# Fitting a nanobody to a strand of DnaC

How does a protein grip a surface where greasy side chains lie among charges and backbone groups? Covering nonpolar atoms is favorable, but a polar group stripped of water needs a new partner. This is the problem posed by the DNA replication protein DnaC from an uncultured Blautia species, whose sequence here may represent a single domain.

Target: MVYDTAGHIFAQFEQQKFTREEEADDHVERVLNCDLLILDDLGSEMTTSFVQSALYQIVNTRQMERRSTIISTNLTPGELARRYTPQIASRIEGEYTLLPFAGEDIRKLKKERARGN

Starting nanobody: EVQLLESGGGLVQAGDSLRLSCAASGRTFDIILMGWFRQAPGKEREFVAAIILVIGTTYYADSVKGRFTISRDNAKNTVYLQMNSLKPEDTAIYYCAAVPLVPGRIVNFWTNYDYWGQGTQVTVSS

Modelled complex:
């Protein structure tokens, strides 16, 4: 399990890219490969194309390897989509499902039915 | 399956305090996040507070920050909501909710809850 702020995580990813510090490499590896990541306070950092790219890498790698992530943020869903990407915002709003997409976002539909209960 | 049971609701006056409890039972070993939501008549359900059970980190809606406190007792699989300085605007049905650990899942604390309690009514009179 890894718990850290989004800003610190993104700083470590940036530091790995531009420096060869063992601590940054170790932290990046733990963020990508731990069984549970808690990415706290997303949206408090300055948003750059690097931050968008780092967040995309984290989410894609962890989902592809079936590793779980809790993301905390004060941003609305619309702000998430504008700041990071619509694809990432949809994944943060949705639940994991085994059903493939059929031209619609099935995760969003499932969430709405559960809330209506 | 997980069952959630809220208790502690009631009728109080503005400025009073209440403490809500939510006991989780069933297959609780996988629960990683618990939270409180509320729904006033004619309004959408809104987030109130959440706690990540393994680390104890808490989150609050702006409307309740500084007045409400979420806490946990992991030994009893129970979370609490201490509600201080209650206002008539806090009148609602309060729901407890929980999220299990699922491989590959991305979770946030206001949209991704799988298990819901029946709710407990809180009424704050002026």
């Amino acid at each position: 399990m890894v718990y850290d702020t989004a800003g610190h995580i993104f700083a470590q990813f940036e530091q790995q890219k531009f420096t060869r510090e063992e601590e940054a490499d170790d932290h990046v590896e733990r963020v990508l490969n731990c069984d549970l990541l808690i990415l706290d306070d997303l949206g408090s950092e300055m948003t750059t194309s690097f931050v968008q790219s780092a967040l995309y890498q984290i989410v894609n790698t962890r989902q592809m390897e079936r590793r779980s992530t809790i993301i905390s943020t004060n941003l609305t869903p619309g702000e998430l989509a504008r700041r990071y990407t619509p694809q990432i915002a949809s994944r943060i709003e949705g639940e994991y499902t085994l059903l493939p997409f059929a031209g619609e976002d099935i995760r969003k539909l499932k969430k709405e039915r559960a809330r209506g209960n | 399956e997980v069952q959630l049971l809220e208790s502690g609701g009631g009728l109080v006056q503005a400025g009073d305090s209440l403490r809500l409890s939510c006991a989780a039972s069933g297959r609780t070993f996988d629960i990683i996040l618990m939270g409180w939501f509320r729904q006033a008549p004619g309004k959408e359900r809104e987030f109130v507070a959440a706690i990540i059970l393994v680390i104890g980190t808490t989150y609050y809606a702006d409307s309740v920050k500084g007045r409400f406190t979420i806490s946990r007792d992991n030994a009893k699989n129970t979370v609490y909501l201490q509600m201080n300085s209650l206002k008539p605007e806090d009148t609602a049905i309060y729901y407890c909710a929980a999220v299990p650990l699922v491989p590959g899942r991305i979770v946030n604390f206001w949209t991704n809850y799988d298990y819901w309690g029946q709710g407990t009514q809180v009424t704050v009179s002026s």

All structures and outcomes below are model predictions, and none comes from an experiment. Numbering is sequential along each chain, with no antibody scheme.

At the start, the binder's CDR3 loop makes backbone hydrogen bonds along the target strand running from Ser68 to Ser72, while CDR1 and CDR2 cover the target's Met1, Tyr3, Ile38 and Ile70. Replacements are always in the binder, and each design is compared with the parent sequence, the best one so far.

## Design 1

What is the effect of valine in place of Phe109, in CDR3?

Prediction: The design scores far above the start and becomes the parent sequence. Phenylalanine rests on the target's Thr73, whereas valine lies against Ser72 and pairs its backbone with that of Ile71. The binder shifts: its Trp110 leaves the target's Leu80 for Asn74 and bonds to the Thr73 backbone, and its Asn108 loses a bond to Ile92. Valine favors extended backbones, so the gain probably comes from longer strand pairing.

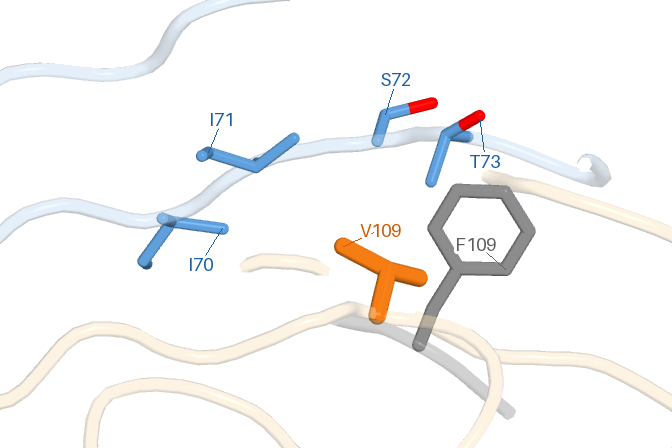
Valine in place of Phe109 near target residues Ile70 to Thr73, with the old side chain gray, the new one orange and the target blue. Each close-up shows one of several predicted models, with close polar atoms joined by dashes; the text counts only contacts that most of the models share.

## Design 2

What follows from glycine in place of Ile55, in CDR2, with leucine in place of Asn108, in CDR3?

Prediction: Predicted affinity falls. Leucine settles against the target's Ile71, Ile92 and Tyr96, where asparagine makes only glancing contact, but glycine gives up isoleucine's hold on Met1, Tyr3 and Ile38. As the binder shifts, its Trp110 loses the Thr73 bond and Asn74 contact. Uncovering the nonpolar patch is a plausible cost, though the replacements cannot be separated.

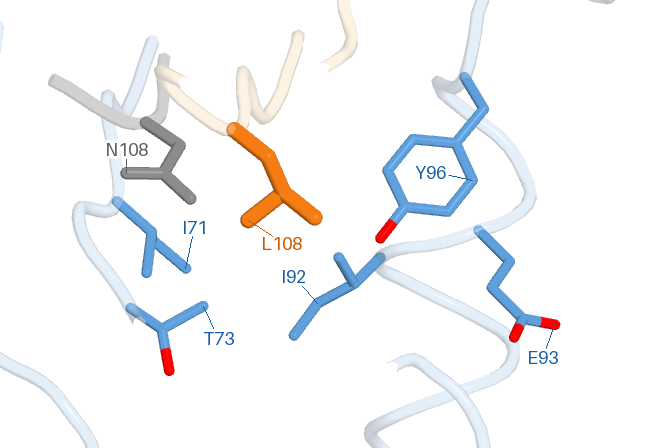
Leucine in place of Asn108, with target residues Ile71, Ile92 and Tyr96.

## Design 3

How does glutamate in place of Gly104, in CDR3, fare?

Prediction: The predicted effect is negative. Glycine pairs its backbone with the target's Arg66. Glutamate instead forms a salt bridge with that arginine and backbone bonds with Gln63 and Arg67, while the binder's Trp110 loses its bond to Thr73. The new contacts look attractive, but may not repay the loss of a backbone shape that glycine adopts easily.

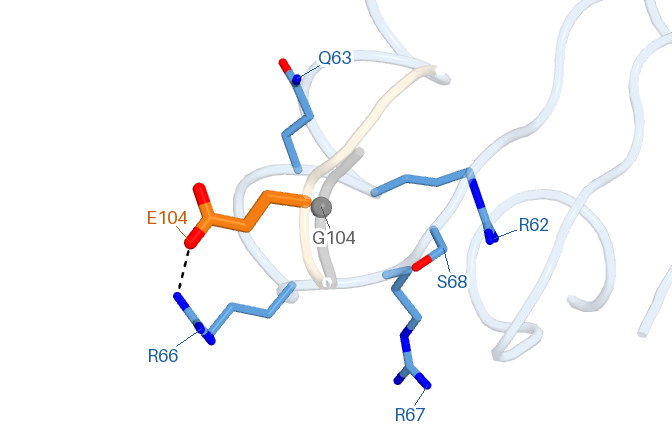
Glutamate in place of Gly104, with target residues Gln63, Arg66 and Arg67.

## Design 4

What about threonine in place of Pro103, also in CDR3?

Prediction: It scores below the parent sequence. Proline leans on the target's Arg66, while threonine only brushes Arg66 and Ser68. The ring probably supplies both a contact surface and stiffness for the loop.

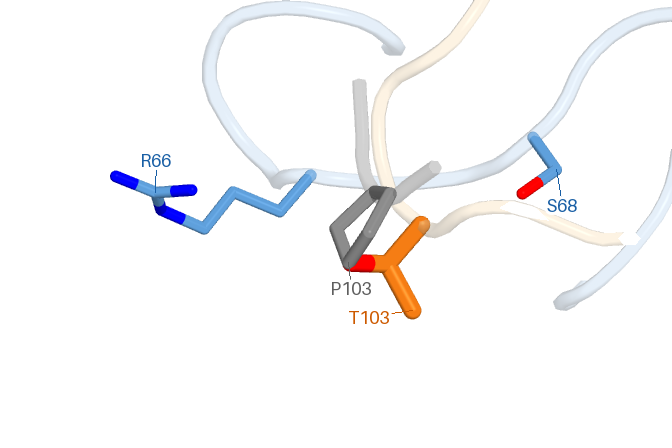
Threonine in place of Pro103, with target residues Arg66 and Ser68.

## Design 5

What changes with valine in place of Ile106, in CDR3?

Prediction: The replacement is predicted to be harmless but brings no gain, so isoleucine stays. Both side chains touch the target's Gln63 and Ile71, and valine trades Val59 and Arg91 for Ile92. This largely nonpolar pocket seems to accept either branched shape.

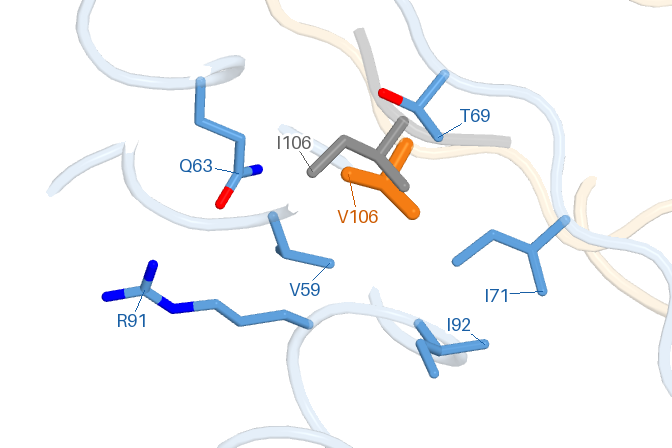
Valine in place of Ile106 near target residues Val59, Gln63, Ile71 and Ile92, with the old binder laid onto the new pose.

## Design 6

What comes of proline in place of Gly104 with phenylalanine in place of Asn112, both in CDR3?

Prediction: The modelled interface deteriorates sharply. Phenylalanine rests on the target's Glu93, and proline touches Arg66 and Arg67 but loses glycine's backbone bond. The binder's Val102 and Pro103 also lose their holds on Ser68 and Arg66, although its Leu101 and Arg105 now bond to Ser68. Proline restricts the backbone and has no amide hydrogen, making it the likelier cause, but it is not tested alone.

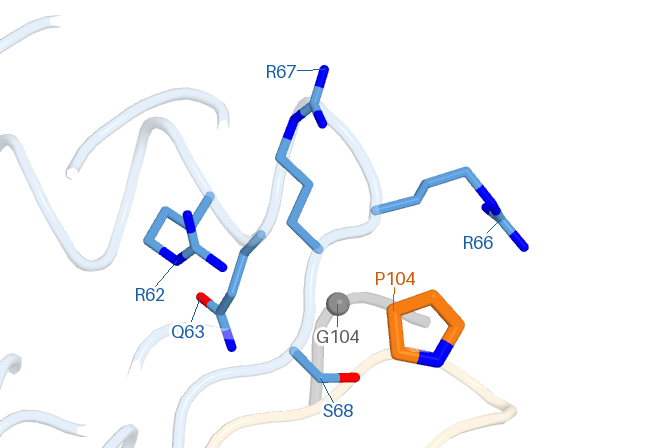
Proline in place of Gly104, with target residues Arg66, Arg67 and Ser68.

## Design 7

What is the result of lysine in place of Thr57, in CDR2, with tyrosine in place of Trp110, in CDR3?

Prediction: Predicted affinity rises, and both replacements enter the parent sequence. Threonine merely grazes the target's Tyr3, whereas lysine reaches Asp40 to form a salt bridge. In the shifted pose, tyrosine keeps tryptophan's contacts with Thr73 and Asn74, adds Ser72, and hydrogen-bonds to Asn74 instead of the Thr73 backbone. Both suit their polar surroundings, and either could account for the gain.

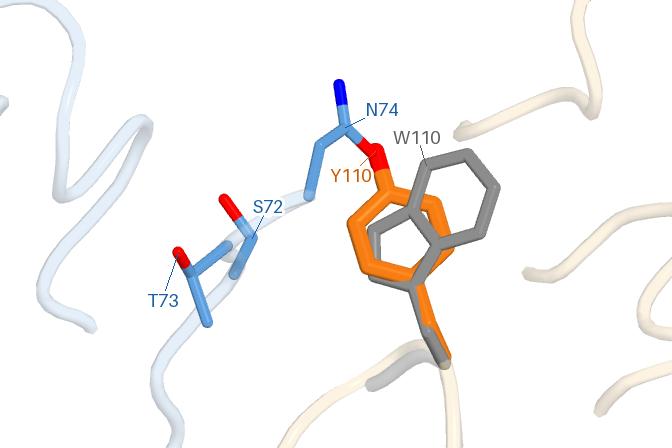
Tyrosine in place of Trp110, with target residues Ser72, Thr73 and Asn74.

## Design 8

How does the complex respond to lysine in place of Ile106?

Prediction: The replacement is predicted to be very harmful. Isoleucine sits among the target's Val59, Gln63, Ile71, Arg91 and Ile92, but with lysine the binder cannot be placed reliably. Burying a positive charge in a greasy pocket beside an arginine is probably too costly.

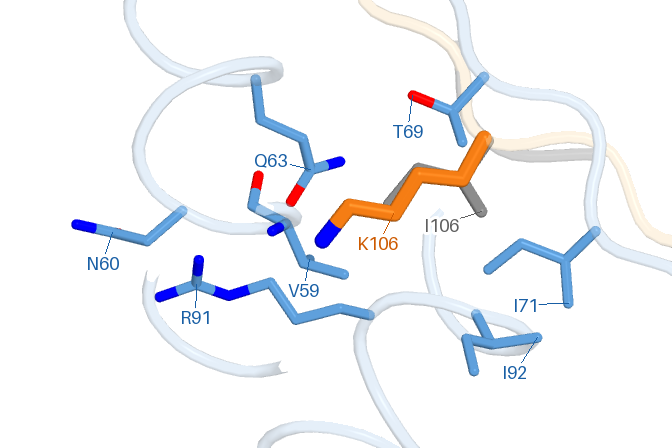
Lysine in place of Ile106 near target residues Val59, Ile71, Arg91 and Ile92, with the variant laid onto the earlier pose.

## Design 9

What happens with leucine in place of Val107 and tyrosine in place of Asn108, neighbors in CDR3?

Prediction: This design scores far below the parent sequence. Leucine keeps valine's backbone bonds to the target's Thr69 and Ile71 and adds contact with Ile70. Tyrosine lies against Ile92 and Glu93, which asparagine hardly reaches, and bonds to their backbone. These gains do not explain the result, though the binder's shift may reflect crowding along the paired strand.

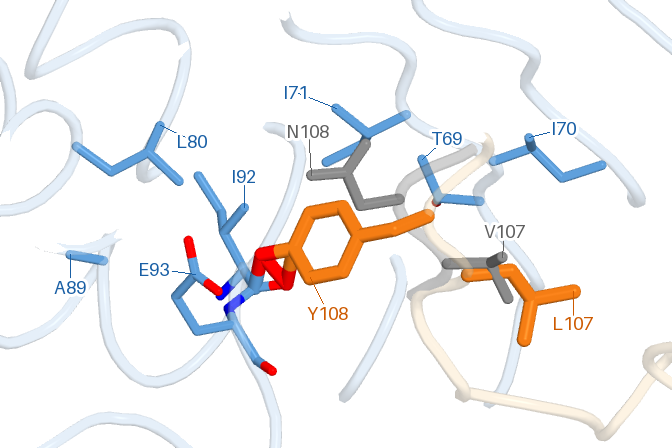
Leucine in place of Val107 and tyrosine in place of Asn108, with target residues Ile70, Ile71, Ile92 and Glu93.

## Design 10

What about phenylalanine in place of Ile52, in CDR2, with tryptophan in place of Tyr110?

Prediction: Predicted affinity falls steeply. Phenylalanine keeps the target's Ile70 but loses Ile38, and tryptophan leaves Ser72 to Asn74 for Leu75 to Pro77. The binder's Val54 and Ile55 lose the target's Met1, and its Tyr59 switches its hydrogen bond from Asp40 to Ser72. The larger side chains seem to displace the binder, though their separate effects are unknown.

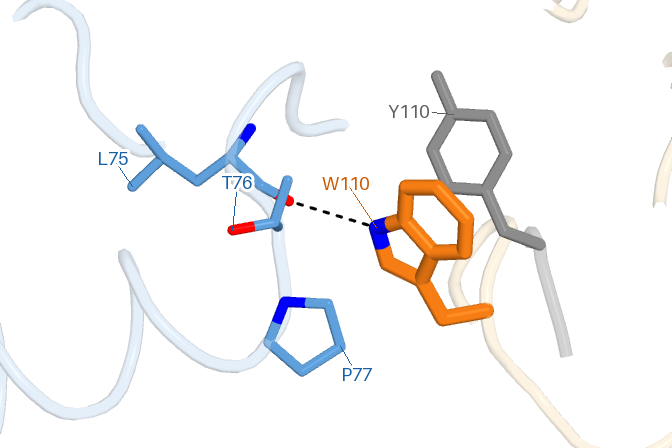
Tryptophan in place of Tyr110 near target residues Leu75, Thr76 and Pro77, with the old binder laid onto the new pose.

## Design 11

How does serine in place of Lys57 fare alongside tryptophan in place of Pro103?

Prediction: The modelled interface deteriorates. Serine loses the salt bridge to the target's Asp40 and only skims Tyr3. Tryptophan touches Arg66 as proline does, but leaves the backbone freer. The lost charge pair, the lost stiffness or both may be responsible.

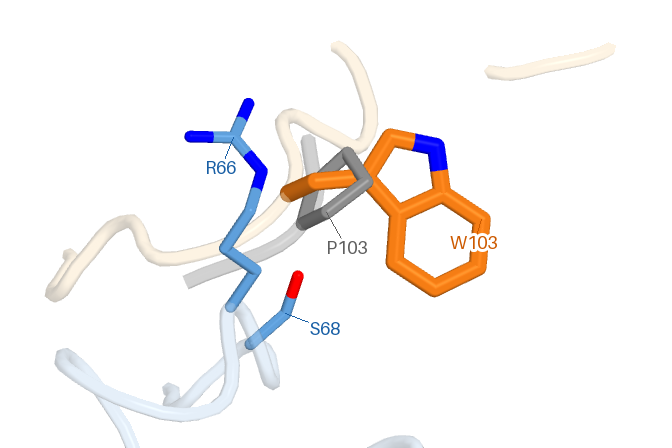
Tryptophan in place of Pro103, with target residues Arg66 and Ser68.

## Design 12

What is the effect of tryptophan in place of Ile55?

Prediction: Predicted affinity holds about steady, and isoleucine is retained. The binder shifts, but tryptophan covers the same target residues, Met1, Tyr3 and Ile38. This patch apparently has room for extra bulk without rewarding it.

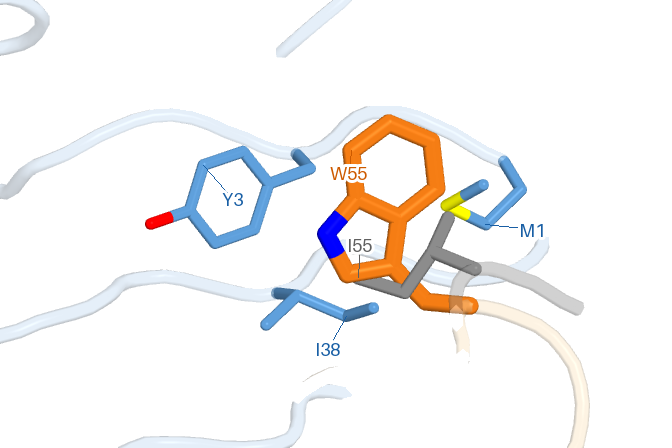
Tryptophan in place of Ile55, with target residues Met1, Tyr3 and Ile38.

## Design 13

What follows from tryptophan in place of Ile32, in CDR1, with serine in place of Tyr110?

Prediction: Together they are predicted to be harmful. Tryptophan loses isoleucine's contact with the target's Ile70 and finds no lasting substitute. Serine just grazes Thr73, giving up tyrosine's cover of Ser72 to Asn74 and its hydrogen bond. The binder shifts and its Lys57 engages the target's Tyr3, which seems insufficient compensation.

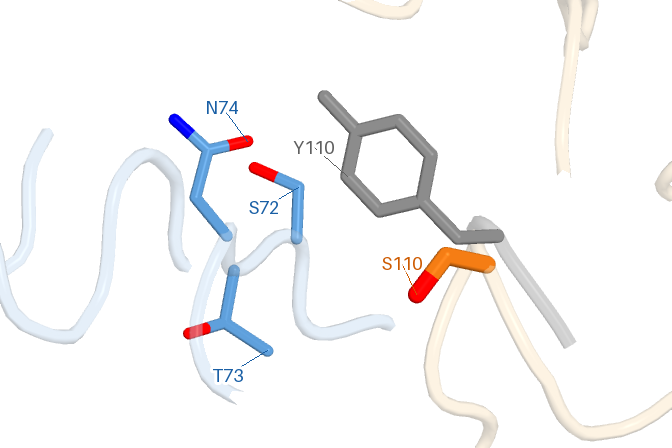
Serine in place of Tyr110, with target residues Ser72, Thr73 and Asn74.

## Design 14

And what of phenylalanine in place of both Ile32 and Tyr110?

Prediction: The predicted effect is negative. The binder's Phe32 keeps the target's Ile70 and adds Leu36. Its Phe110 still covers Ser72 and Thr73 but loses Asn74, hydrogen bond included. This suggests that tyrosine's hydroxyl is useful, although bulk at position 32 could also be the cost.

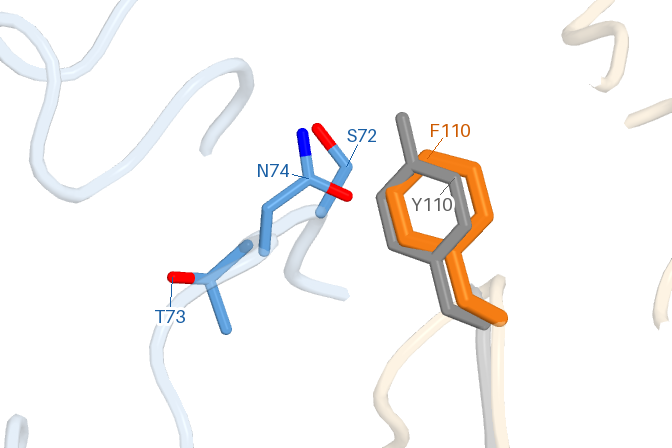
Phenylalanine in place of Tyr110, with target residues Ser72, Thr73 and Asn74.

## Design 15

What comes of aspartate in place of Asn112 with phenylalanine in place of Tyr113, late in CDR3?

Prediction: The modelled interface improves, and this becomes the parent sequence. Aspartate only brushes the target's Ile92, much as asparagine does, and phenylalanine loses tyrosine's faint contact with the target's Arg107. Direct contacts therefore do not explain the gain. The binder shifts and its Asn108 settles against the target's Ile71, so one or both replacements may act through loop shape.

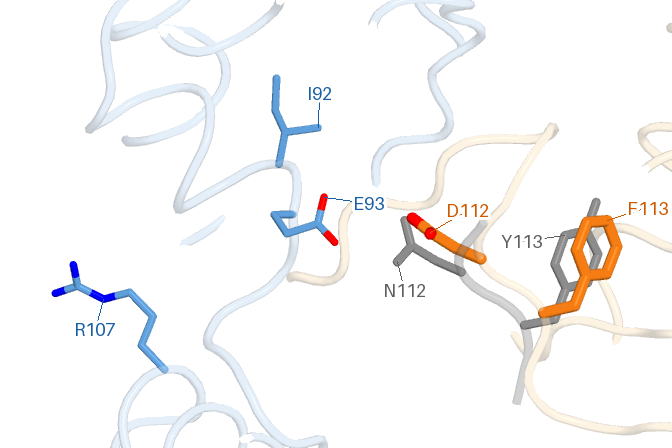
Aspartate in place of Asn112 and phenylalanine in place of Tyr113, with target residues Ile92, Glu93 and Arg107.

## Design 16

What happens with leucine in place of Gly104?

Prediction: It scores far below the parent sequence. Glycine bonds to the backbone of the target's Arg66, while the leucine design has no trustworthy pose. Taken with glutamate and proline, this suggests that the loop needs glycine's small size or backbone freedom here.

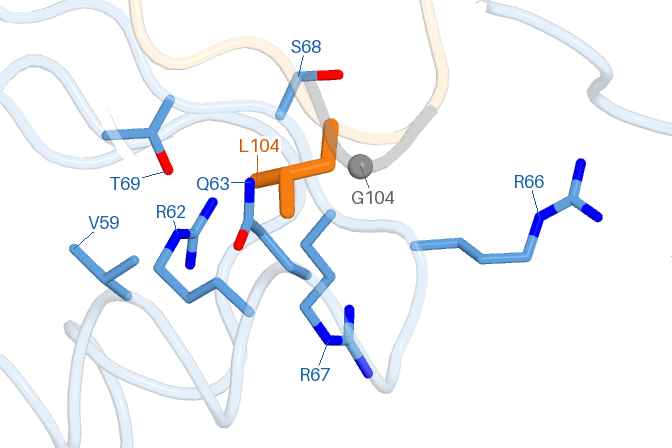
Leucine in place of Gly104 near target residues Arg62, Gln63 and Arg66, with the variant laid onto the earlier pose.

## Design 17

How does methionine in place of Val102, in CDR3, fare?

Prediction: The predicted effect is neutral, and valine stays. Both residues bond to the target's Ser68 through their own backbone, which probably explains why the side chain matters little.

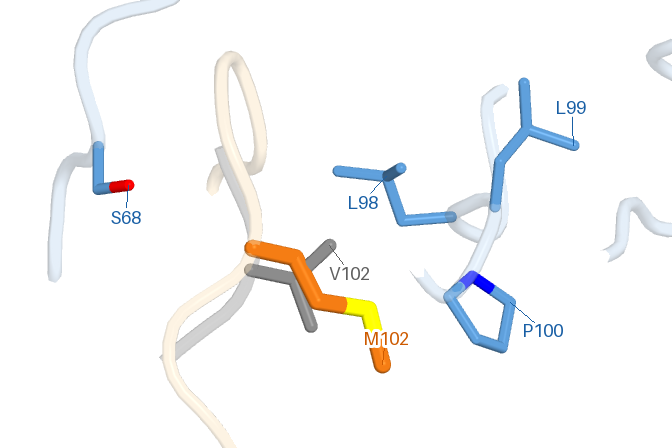
Methionine in place of Val102, with target residues Ser68 and Leu98 to Pro100.

## Design 18

What changes with arginine in place of Lys57?

Prediction: The design scores about level with the parent sequence, which keeps lysine. Arginine preserves the salt bridge to the target's Asp40, and also lies against Tyr3 and hydrogen-bonds to it. The shared positive charge seems to count for more than these additions.

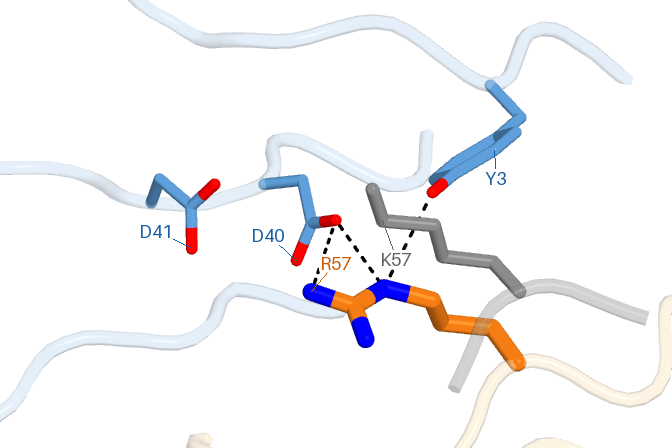
Arginine in place of Lys57, with target residues Tyr3, Asp40 and Asp41.

## What this target asks of a binder

Design 15 is the best overall, carrying Lys57, Val109, Tyr110, Asp112 and Phe113. It scores far above the start, and its interface is modelled with confidence.

Final nanobody: EVQLLESGGGLVQAGDSLRLSCAASGRTFDIILMGWFRQAPGKEREFVAAIILVIGKTYYADSVKGRFTISRDNAKNTVYLQMNSLKPEDTAIYYCAAVPLVPGRIVNVYTDFDYWGQGTQVTVSS

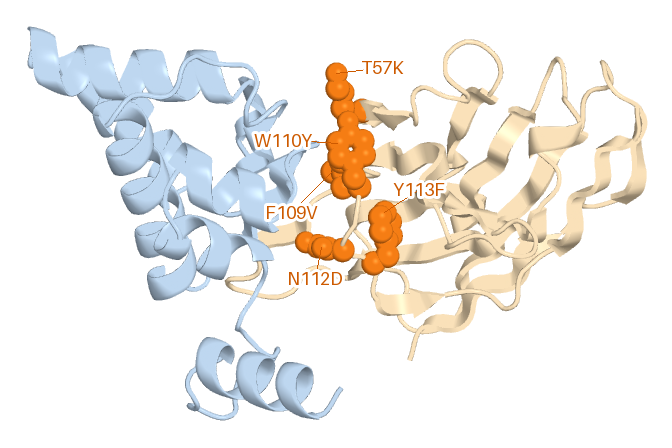
The whole final complex, with the target pale blue, the binder pale orange and side chains that differ from the start as orange spheres.

The predictions favor a CDR3 that pairs with the target's backbone from Arg66 to Ile71, through the binder's Gly104, Arg105, Val107 and Val109. Valine in place of Phe109 gives the clearest single gain. Leading into that strand, they favor proline at 103 and glycine at 104, while 102 accepts valine or methionine. Position 106 needs a nonpolar side chain, such as isoleucine or valine, for the pocket by the target's Ile71 and Ile92.

Around this core, the predictions favor isoleucine at binder positions 32 and 52, nonpolar cover at 55, a positive charge at 57 facing the target's Asp40, and tyrosine at 110 over Ser72 to Asn74. Most of these preferences rest partly on paired replacements, as does the benefit of Asp112 and Phe113.

They argue against replacing Gly104, putting a positive charge at 106 or enlarging 107 and 108 together. On this surface, extra contacts alone are a poor guide to predicted affinity.